Designing an antibody against the nickel chaperone HypA

HypA is a metallochaperone that helps deliver nickel during hydrogenase maturation, and this one comes from Chloroflexota. The antibody's site combines short strands with cysteine-bearing loops, offering exposed backbone, acidic side chains and a tyrosine to pack against.

Target sequence, possibly a single domain of the protein: MLDGNAIAGILYDLFSVEMTLAPVECAACGSISAVGRLLAFVESPGYVIRCPDCQGIIMRLAVTPGEIYLDVRGASYLCIPRKDQA

Starting antibody variable domains: VH: QVQLVQSGAEVKKPGASVKVSCRASGYTFTDSMISWVRQAPGQGLEWMGWINIELGKTDYSQKLQGRVTMTTDTSTNTVYMELRTLQSDDTAVYYCARKMIRSLNPELLFGLDVWGQGTTVTVSS VL: DVVMTQSPLSLPVTLGQPASISCRSSQSLEPSVMIAGLNWFQQGPGQSPRRLIYKASNRASGVPDRFSGSGSGTDFTLKISRVEAEDVGVYYCMQDFSRRYTFGGGTKVEIK

Folding the sequences together gives this model.
Amino acid sequence: MLDGNAIAGILYDLFSVEMTLAPVECAACGSISAVGRLLAFVESPGYVIRCPDCQGIIMRLAVTPGEIYLDVRGASYLCIPRKDQA
Amino acid sequence: QVQLVQSGAEVKKPGASVKVSCRASGYTFTDSMISWVRQAPGQGLEWMGWINIELGKTDYSQKLQGRVTMTTDTSTNTVYMELRTLQSDDTAVYYCARKMIRSLNPELLFGLDVWGQGTTVTVSS
Amino acid sequence: DVVMTQSPLSLPVTLGQPASISCRSSQSLEPSVMIAGLNWFQQGPGQSPRRLIYKASNRASGVPDRFSGSGSGTDFTLKISRVEAEDVGVYYCMQDFSRRYTFGGGTKVEIK
């Protein structure tokens, strides 16, 4: 079992901002966590990301050579810091 | 226009059960969780548990685990809270309260934004 | 469970004067610096509770700007800059950081 830091690089590739401190709310139980504190389980070809409070699935990631499949239906929201654009 | 309307007052004897209803209107019911909160006379608010409407998933306060059951009927947009084995210290006003789990308005995603009118349950012998 | 402790229990105030209510949690309510899982509610006599503040410092729609919330970590404060007659009632903090919510014990605000 890993924590959400295991997917930090993948999330940076997707969102172009650092995501480990980004808040997320579990859609099953309403618990709020930083992404870096989520529970990460390796499930080839990717990850299943679970709520540390109720263990419900918040996200699934599948990584292939050509695509990343992100399922976030288990999150009420991801609170993503806006990229600074000067 | 968002409303939570609860069933009427109940008088029960010790050992009985009570089932309070909470009917939601004016929003997408399955995008929410409903909490139940009770308040004994002259006392503070006590959270009892929630039900996730879409999933039917529940969680209850440790104190009430085993005595409370929350269910939902999505065809009538109604949540039910059943409290069993009533004692006199279960005399209280029982509220249902909403939390959205999906909304384009972020304010609705936190806390308990809409409350029912309350249902008085009196347990006396 | 997260224990929420409010003070004072009773707060008599003079109309037009400020009021301040404290809430402390047994553990941090901040999964990150962006969100604190702390809410404030107002309950007038004979009424259902009404949400005033969410995320520690955000006023709910329709709440007068004389109400403000602040704090972080384990220590939170609700302030009323100028108390009005309609502000009479009991105020509660509540944490929604964890899946099982808990309320503070309440603070009764009365006009002297």
């Amino acid at each position: 079992m890993l924590d959400g830091n295991a997917i930090a690089g993948i999330l940076y590739d997707l969102f172009s901002v650092e995501m480990t401190l980004a808040p997320v709310e579990c859609a099953a139980c309403g618990s709020i966590s930083a992404v870096g504190r989520l529970l990460a389980f390796v499930e080839s070809p990717g990850y299943v990301i679970r709520c540390p409070d109720c263990q419900g699935i918040i996200m699934r990631l599948a990584v292939t050579p050509g695509e990343i499949y992100l399922d976030v239906r288990g999150a009420s929201y991801l609170c993503i810091p806006r990229k600074d654009q000067a | 226009q968002v409303q939570l309307v609860q069933s009427g007052a109940e008088v029960k004897k010790p050992g009985a059960s009570v089932k309070v209803s909470c009917r939601a209107s004016g929003y997408t019911f399955t995008d929410s969780m409903i909490s139940w909160v009770r308040q004994a006379p002259g006392q503070g608010l006590e959270w009892m548990g929630w039900i996730n409407i879409e999933l039917g998933k529940t969680d209850y306060s440790q104190k009430l685990q085993g005595r409370v059951t929350m269910t939902t009927d999505t065809s009538t947009n109604t949540v039910y809270m059943e409290l069993r084995t009533l004692q006199s210290d279960d005399t209280a006003v029982y509220y249902c309260a909403r939390k959205m789990i999906r909304s384009l308005n972020p304010e609705l995603l936190f806390g308990l934004d809409v409350w029912g009118q309350g249902t008085t349950v009196t347990v006396s012998s | 469970d997260v224990v929420m402790t409010q003070s004072p229990l009773s707060l008599p105030v003079t109309l037009g004067q400020p009021a301040s209510i404290s809430c402390r949690s047994s553990q941090s309510l901040e999964p990150s610096v962006m969100i604190a899982g702390l809410n404030w509610f107002q309950q007038g006599p004979g009424q259902s509770p009404r949400r005033l503040i969410y995320k520690a410092s955000n006023r709910a729609s329709g709440v007068p700007d004389r109400f403000s919330g602040s704090g972080s970590g384990t220590d939170f404060t609700l302030k009323i800059s100028r108390v009005e007659a309609e502000d009479v009632g009991v105020y509660y903090c509540m944490q929604d950081f964890s899946r099982r919510y808990t309320f503070g014990g309440g603070t009764k605000v009365e006009i002297k």

Residues are numbered sequentially along each chain, not by an antibody scheme. All structures and binding changes here come from computer prediction, not laboratory measurement. Each trial makes replacements in the parent, meaning the best design so far.

What does heavy-chain K57R+L109T+F110L with light-chain S32I do? The lysine rests on target A28, the leucine and phenylalanine meet target Y77, and the serine hydrogen-bonds to the backbone of target L21.

Prediction: The set is strongly damaging, and the antibody has no reliable placement. Isoleucine cannot make serine's side-chain hydrogen bond, and smaller residues may cover target Y77 poorly.

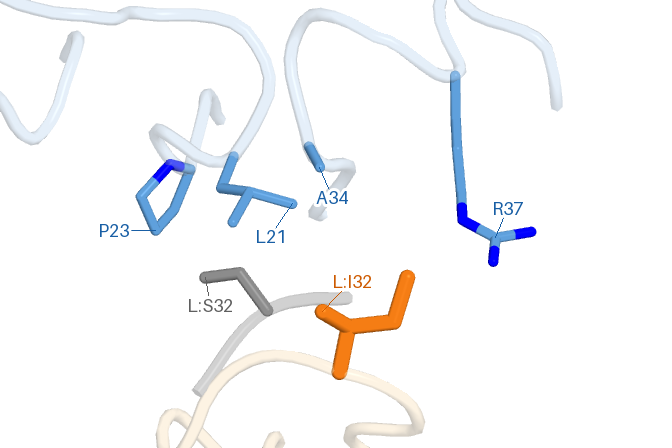
Light-chain S32I is overlaid on the parent's pose, with the old side chain gray, the new one orange, and target L21, P23, A34 and R37 blue. In every panel, a dashed line is a polar contact in that particular model; the text follows the consensus of the predictions, so the two can differ.

How does heavy-chain N52S with light-chain P31L+S32R+R99F fare? The asparagine bonds to the backbone of target A27 and A28, the proline touches target I32 and S33, and the serine bonds to target L21. The arginine touches target C29 and holds target D53 through hydrogen bonds and a salt bridge.

Prediction: The modelled interaction gets much weaker, with no dependable pose. Disturbing polar contacts across the site is a plausible cause.

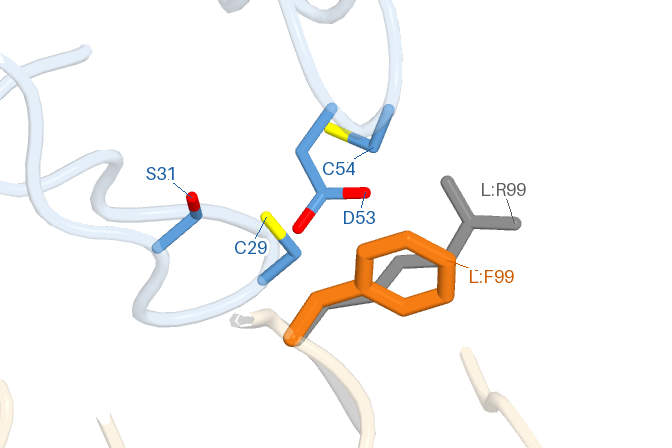
Light-chain R99F is overlaid on the parent's pose near target C29, S31, D53 and C54.

What follows from heavy-chain K99R+L109K with light-chain R99A? The old lysine pairs with target E25, the leucine meets target Y77, and the arginine pairs with target D53.

Prediction: The set is tolerated, with about no change, and the parent stays. In a shifted pose, both new heavy-chain residues form salt bridges with target E25. The alanine loses the salt bridge to target D53 but still bonds to it through its own backbone, so gains and losses may cancel.

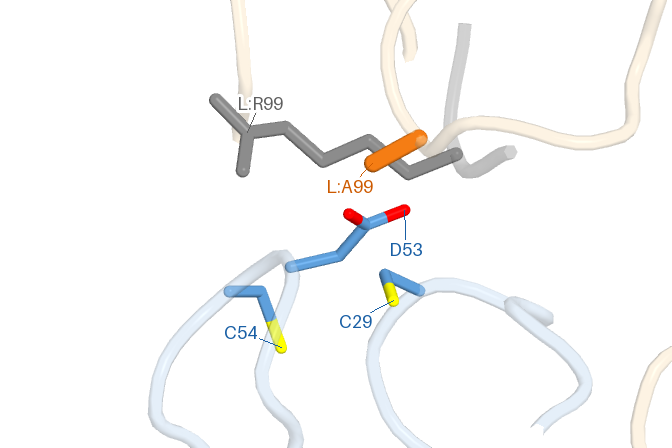
Light-chain R99A appears with target C29, D53 and C54.

What about light-chain I35T+S98D? The isoleucine lies against target P23, Y77 and C79, while the serine grazes target D53.

Prediction: This pair is expected to reduce affinity sharply, and no clear pose emerges. Threonine offers less nonpolar surface, and aspartate may repel target D53.

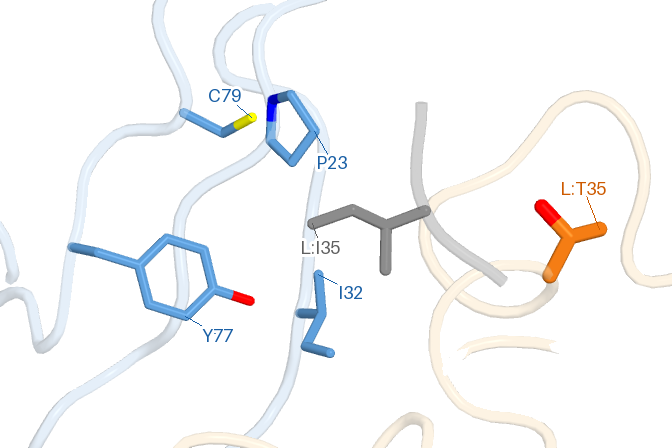
Light-chain I35T is overlaid on the parent's pose beside target P23, I32, Y77 and C79.

How does the complex respond to heavy-chain M33Y+F110W with light-chain F97Y+R99N? In order, the old residues touch target C29, touch target Y77, bond backbone to backbone with target I32, and hold target D53.

Prediction: The combination is computed to be very unfavorable, leaving the placement uncertain. The larger aromatic residues may crowd the interface.

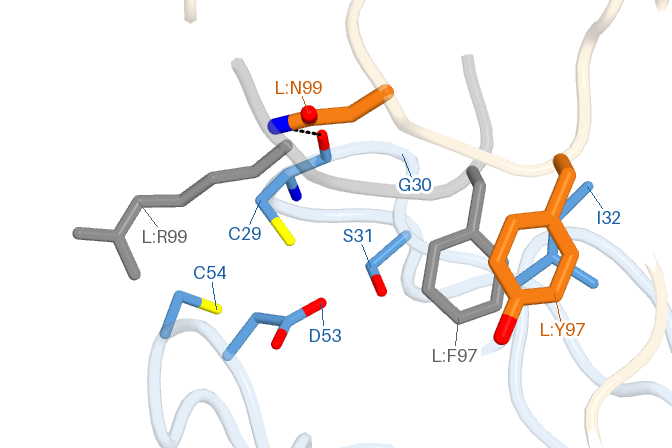
Light-chain F97Y+R99N appears with target C29, G30, S31, I32, D53 and C54.

What comes of heavy-chain N52L+M100L with light-chain D96N? The asparagine bonds to the backbone of target A27 and A28, the methionine has no steady contact, and the aspartate skims target G30 and I32.

Prediction: The modelled interaction gets stronger, and this design becomes the parent. Heavy-chain L52 rests on target A28, and the pose shifts, bringing light-chain E30 against target A34 and R37. The other replacements gain no contacts, so the benefit may be indirect and cannot be assigned to any one of them.

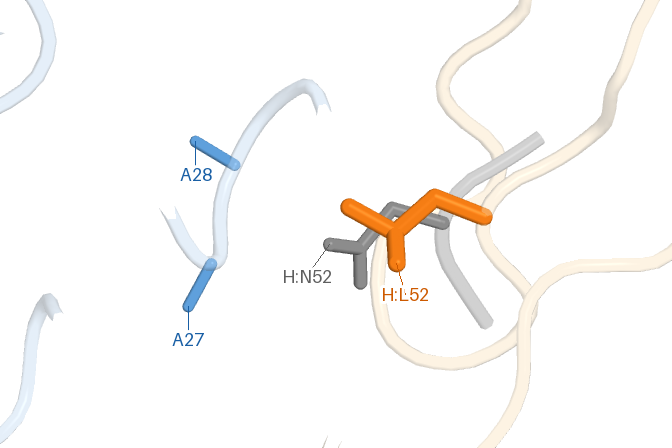
Heavy-chain N52L is shown beside target A27 and A28.

What does heavy-chain L52N+F110M do? The leucine touches target A28, and the phenylalanine lies on target Y77.

Prediction: The pair is advantageous and is carried forward. Asparagine recovers its bonds to the backbone of target A27 and A28, while heavy-chain M33 and L55 settle on target C29 and A28. The new methionine still meets target Y77. A better fit around the target loop may explain the gain, though either replacement could contribute.

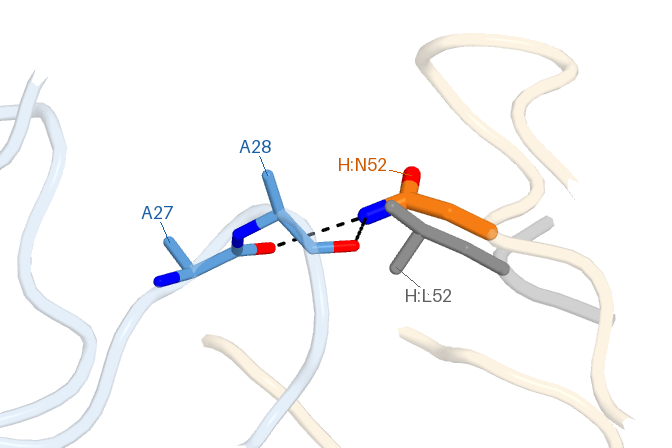
Heavy-chain L52N is shown beside target A27 and A28.

How does light-chain K55R+R99M fare? The lysine only brushes target C79, whereas the arginine touches target C29 and grips D53.

Prediction: These replacements are predicted to weaken binding greatly. Methionine meets target C29 and G30 but lets go of D53, and the shifted pose separates light-chain E30 from target R37. The earlier alanine kept its backbone bond to target D53, suggesting that complete release costs more than losing the charge.

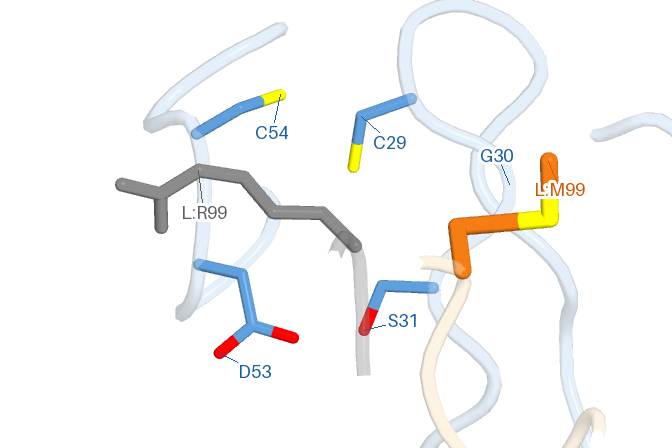
Light-chain R99M appears with target C29, G30, S31, D53 and C54.

What happens with heavy-chain W50Q+L109I? The tryptophan presses on target C29, and the leucine on target Y77.

Prediction: The pair is strongly damaging. Glutamine bonds to the backbone of target C29 and isoleucine still reaches target Y77, but light-chain R99 loses its salt bridge. The new hydrogen bond may be poor compensation for that pairing and tryptophan's broad surface.

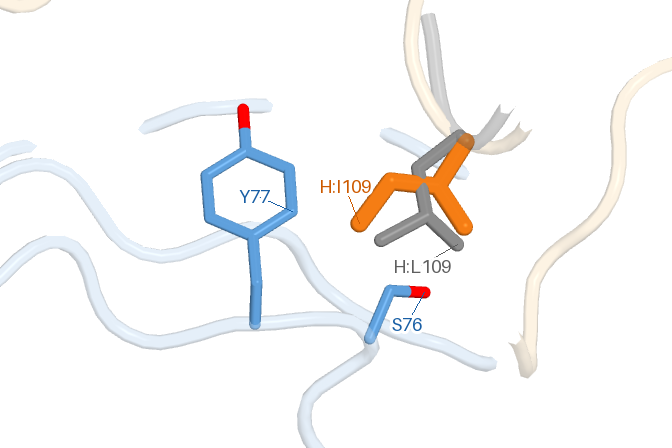
Heavy-chain L109I is drawn beside target S76 and Y77.

What about heavy-chain N52L+M110Y with light-chain S32F+G37R? The asparagine bonds to target A27 and A28, and the methionine meets target Y77. The serine contacts target L21 and P23, and the glycine grazes target I32.

Prediction: Affinity is expected to fall steeply, and no trustworthy pose results. Leucine at heavy-chain 52 was accommodated earlier, so crowding from the bulky light-chain replacements is a reasonable suspect.

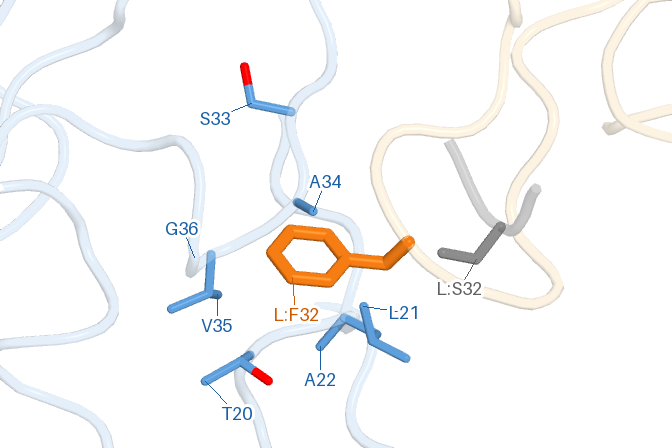
Light-chain S32F is overlaid on the parent's pose near target L21, A22, S33 and A34.

What follows from heavy-chain M33T+L109H with light-chain S32W+V33I? The heavy-chain residues touch target C29 and Y77. The serine bonds to target L21, and the valine lies along target I32, S33 and A34.

Prediction: The modelled interaction gets far weaker. Histidine and isoleucine preserve their predecessors' contacts, but threonine loses target C29 and tryptophan loses the bond to target L21. Those losses may drive the decline.

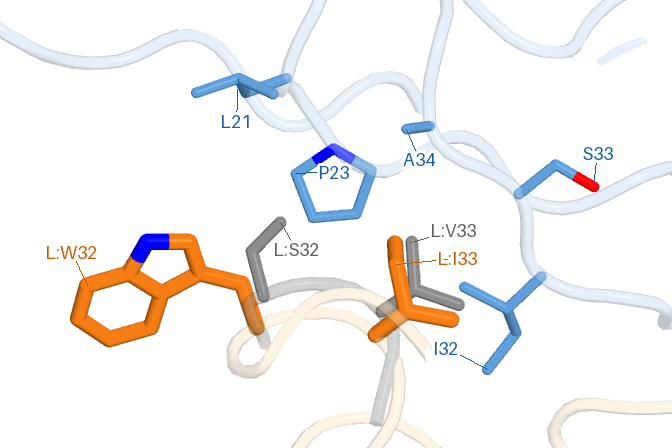
Light-chain S32W+V33I appears with target L21, P23, I32, S33 and A34.

How does heavy-chain L55P+K99I with light-chain F97M+S98N turn out? The leucine touches target A28, the lysine pairs with target E25, the phenylalanine's backbone bonds to target I32, and the serine skims target S31 and D53.

Prediction: The set is computed to be highly unfavorable, without a settled pose. Isoleucine cannot pair with target E25, and proline may distort its own loop.

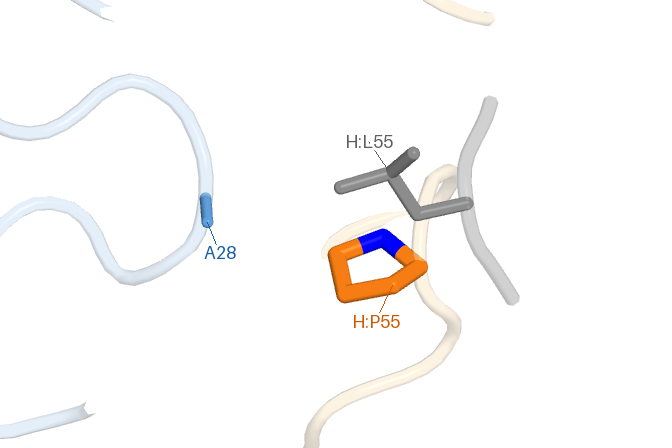
Heavy-chain L55P is drawn beside target A28.

What does light-chain E30S+V33I change? The glutamate touches target A34 and forms a salt bridge with target R37, while the valine covers target I32, S33 and A34.

Prediction: The pair is expected to reduce affinity. Isoleucine keeps the valine's contacts and adds target P23, but the new serine has no steady partner. The missing salt bridge is the likelier cause.

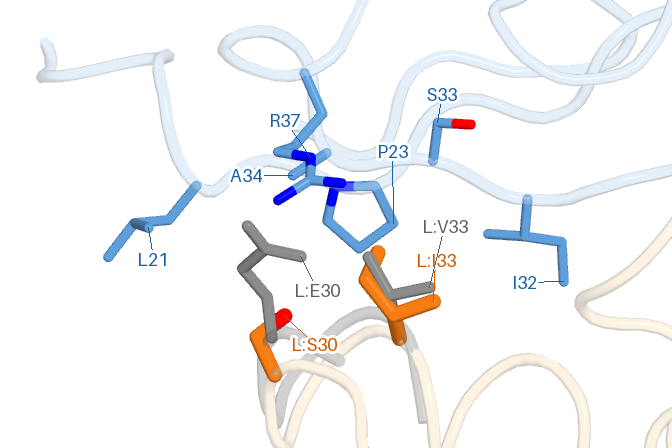
Light-chain E30S+V33I appears with target L21, P23, I32, S33, A34 and R37.

What comes of heavy-chain K57E with light-chain E30P+S98F+Y101Q? The old glutamate pairs with target R37. The others make only glancing contact: lysine with target A28 and C54, serine with target S31 and D53, and tyrosine with target C29 and G30.

Prediction: The set is severely damaging, and the antibody cannot be placed with confidence. Proline removes the charge facing target R37, though the other replacements may also matter.

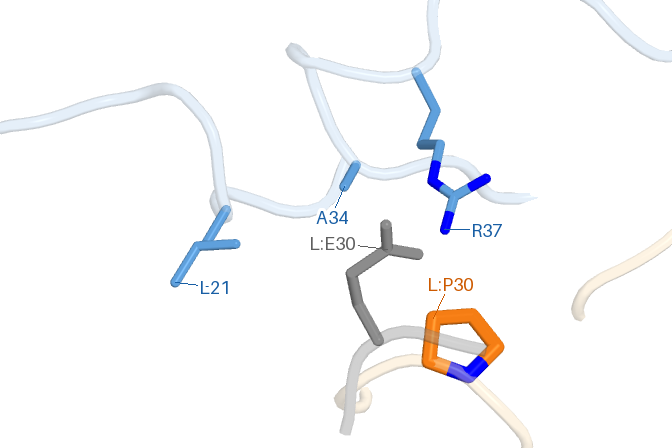
Light-chain E30P is overlaid on the parent's pose near target L21, A34 and R37.

How does light-chain E30G+A36G+N96I fare? The glutamate pairs with target R37, the alanine touches target I32, and the asparagine lightly meets target E25 and G30 through I32.

Prediction: Modelled binding weakens greatly, with no reliable pose. The glycines remove contacting side chains and may loosen their loop, while isoleucine may suit its partly polar surroundings poorly.

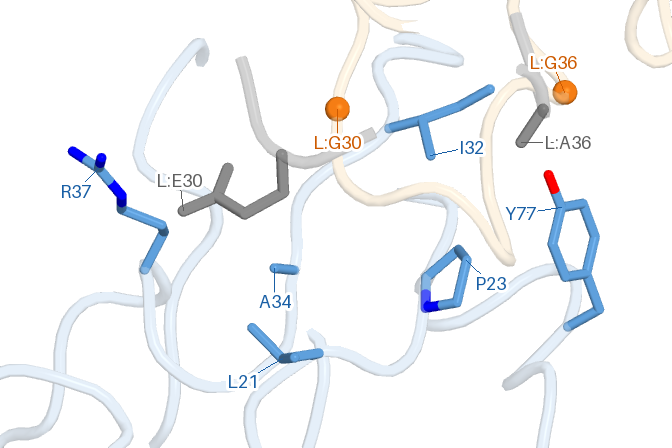
Light-chain E30G+A36G is overlaid on the parent's pose near target P23, I32, A34 and R37.

What happens with heavy-chain L109V and light-chain S32N+R99L? The old residues engage target Y77, target L21 and P23, and target C29 and D53, respectively.

Prediction: The trial is computed to be very unfavorable, and its pose is uncertain. Leucine cannot reproduce arginine's side-chain bonds to target D53, and the shorter valine may reach target Y77 less well.

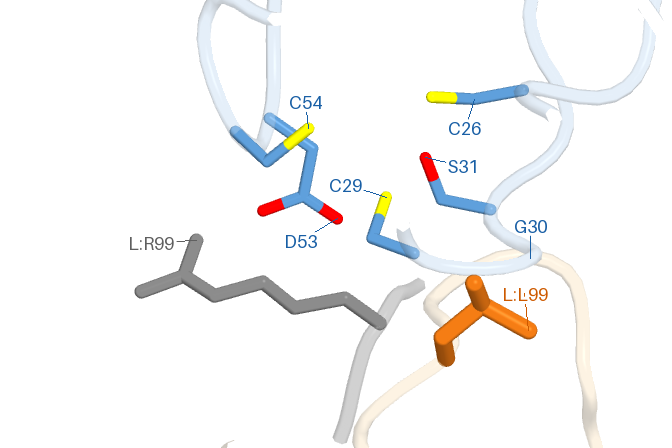
Light-chain R99L is overlaid on the parent's pose near target C29, G30, D53 and C54.

What about heavy-chain K57V+K99R? The first lysine brushes target A28 and C54, and the second pairs with target E25.

Prediction: The pair is predicted to weaken binding sharply. Valine has no steady contact, while arginine keeps the salt bridge and adds a bond to the backbone of target G30. The contacts do not explain the loss, and this arginine earlier appeared in a tolerated set.

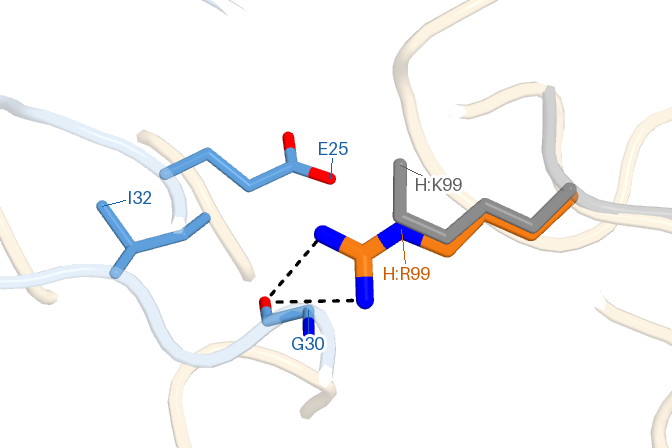
Heavy-chain K99R appears with target E25, G30 and I32.

What follows from heavy-chain M110Y with light-chain L29G+E30D+F97M? The methionine meets target Y77, the leucine has no steady contact, the glutamate pairs with target R37, and the phenylalanine's backbone bonds to target I32.

Prediction: The set is expected to enhance affinity and becomes the parent. Tyrosine stays on target Y77, aspartate keeps the salt bridge, and methionine keeps the backbone bond. Heavy-chain I101 also gains contact with target A27. The fit may be subtly better, but no single replacement can take the credit.

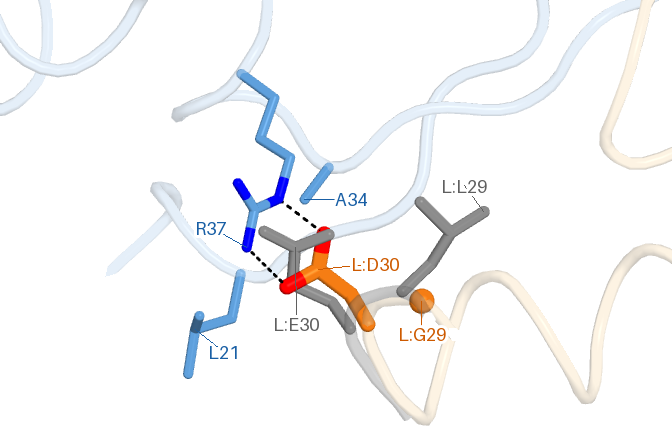
Light-chain L29G+E30D appears with target L21, A34 and R37.

This last design is the best overall, with a confidently modelled interface and much stronger predicted binding than the start. It carries heavy-chain M100L+F110Y and light-chain L29G+E30D+D96N+F97M.

Final sequence: VH: QVQLVQSGAEVKKPGASVKVSCRASGYTFTDSMISWVRQAPGQGLEWMGWINIELGKTDYSQKLQGRVTMTTDTSTNTVYMELRTLQSDDTAVYYCARKLIRSLNPELLYGLDVWGQGTTVTVSS VL: DVVMTQSPLSLPVTLGQPASISCRSSQSGDPSVMIAGLNWFQQGPGQSPRRLIYKASNRASGVPDRFSGSGSGTDFTLKISRVEAEDVGVYYCMQNMSRRYTFGGGTKVEIK

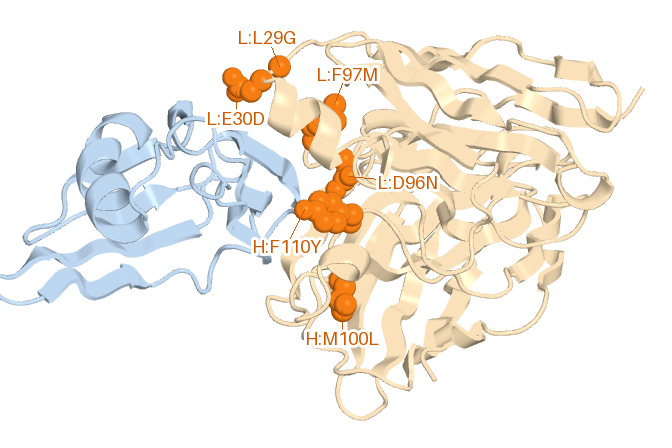
The final complex shows the target in pale blue and the antibody in pale orange, with side chains that differ from the start as orange spheres.

The predictions favor a binder that answers the target's charges: heavy-chain K99 for target E25, light-chain R99 for target D53, and an acidic residue at light-chain 30 for target R37. They also favor hydrogen bonds to exposed backbone, from heavy-chain N52 to target A27 and A28 and from the small light-chain S32 to target L21. Light-chain 97 bonds to target I32 through its own backbone, with either phenylalanine or methionine.

Around these polar contacts, the favored surface is largely nonpolar. Heavy-chain M33, W50, L55 and I101 cover the target loop from A27 to C29, and light-chain V33 and A36 cover target I32. Target Y77 is met by heavy-chain L109 and a sizeable residue at heavy-chain 110, where phenylalanine, methionine and tyrosine all make contact.

The predictions disfavor sets that enlarge light-chain S32, remove the acid facing target R37, release target D53 or strip the packing from target C29. Because replacements always came in groups, these preferences are inferences about each position.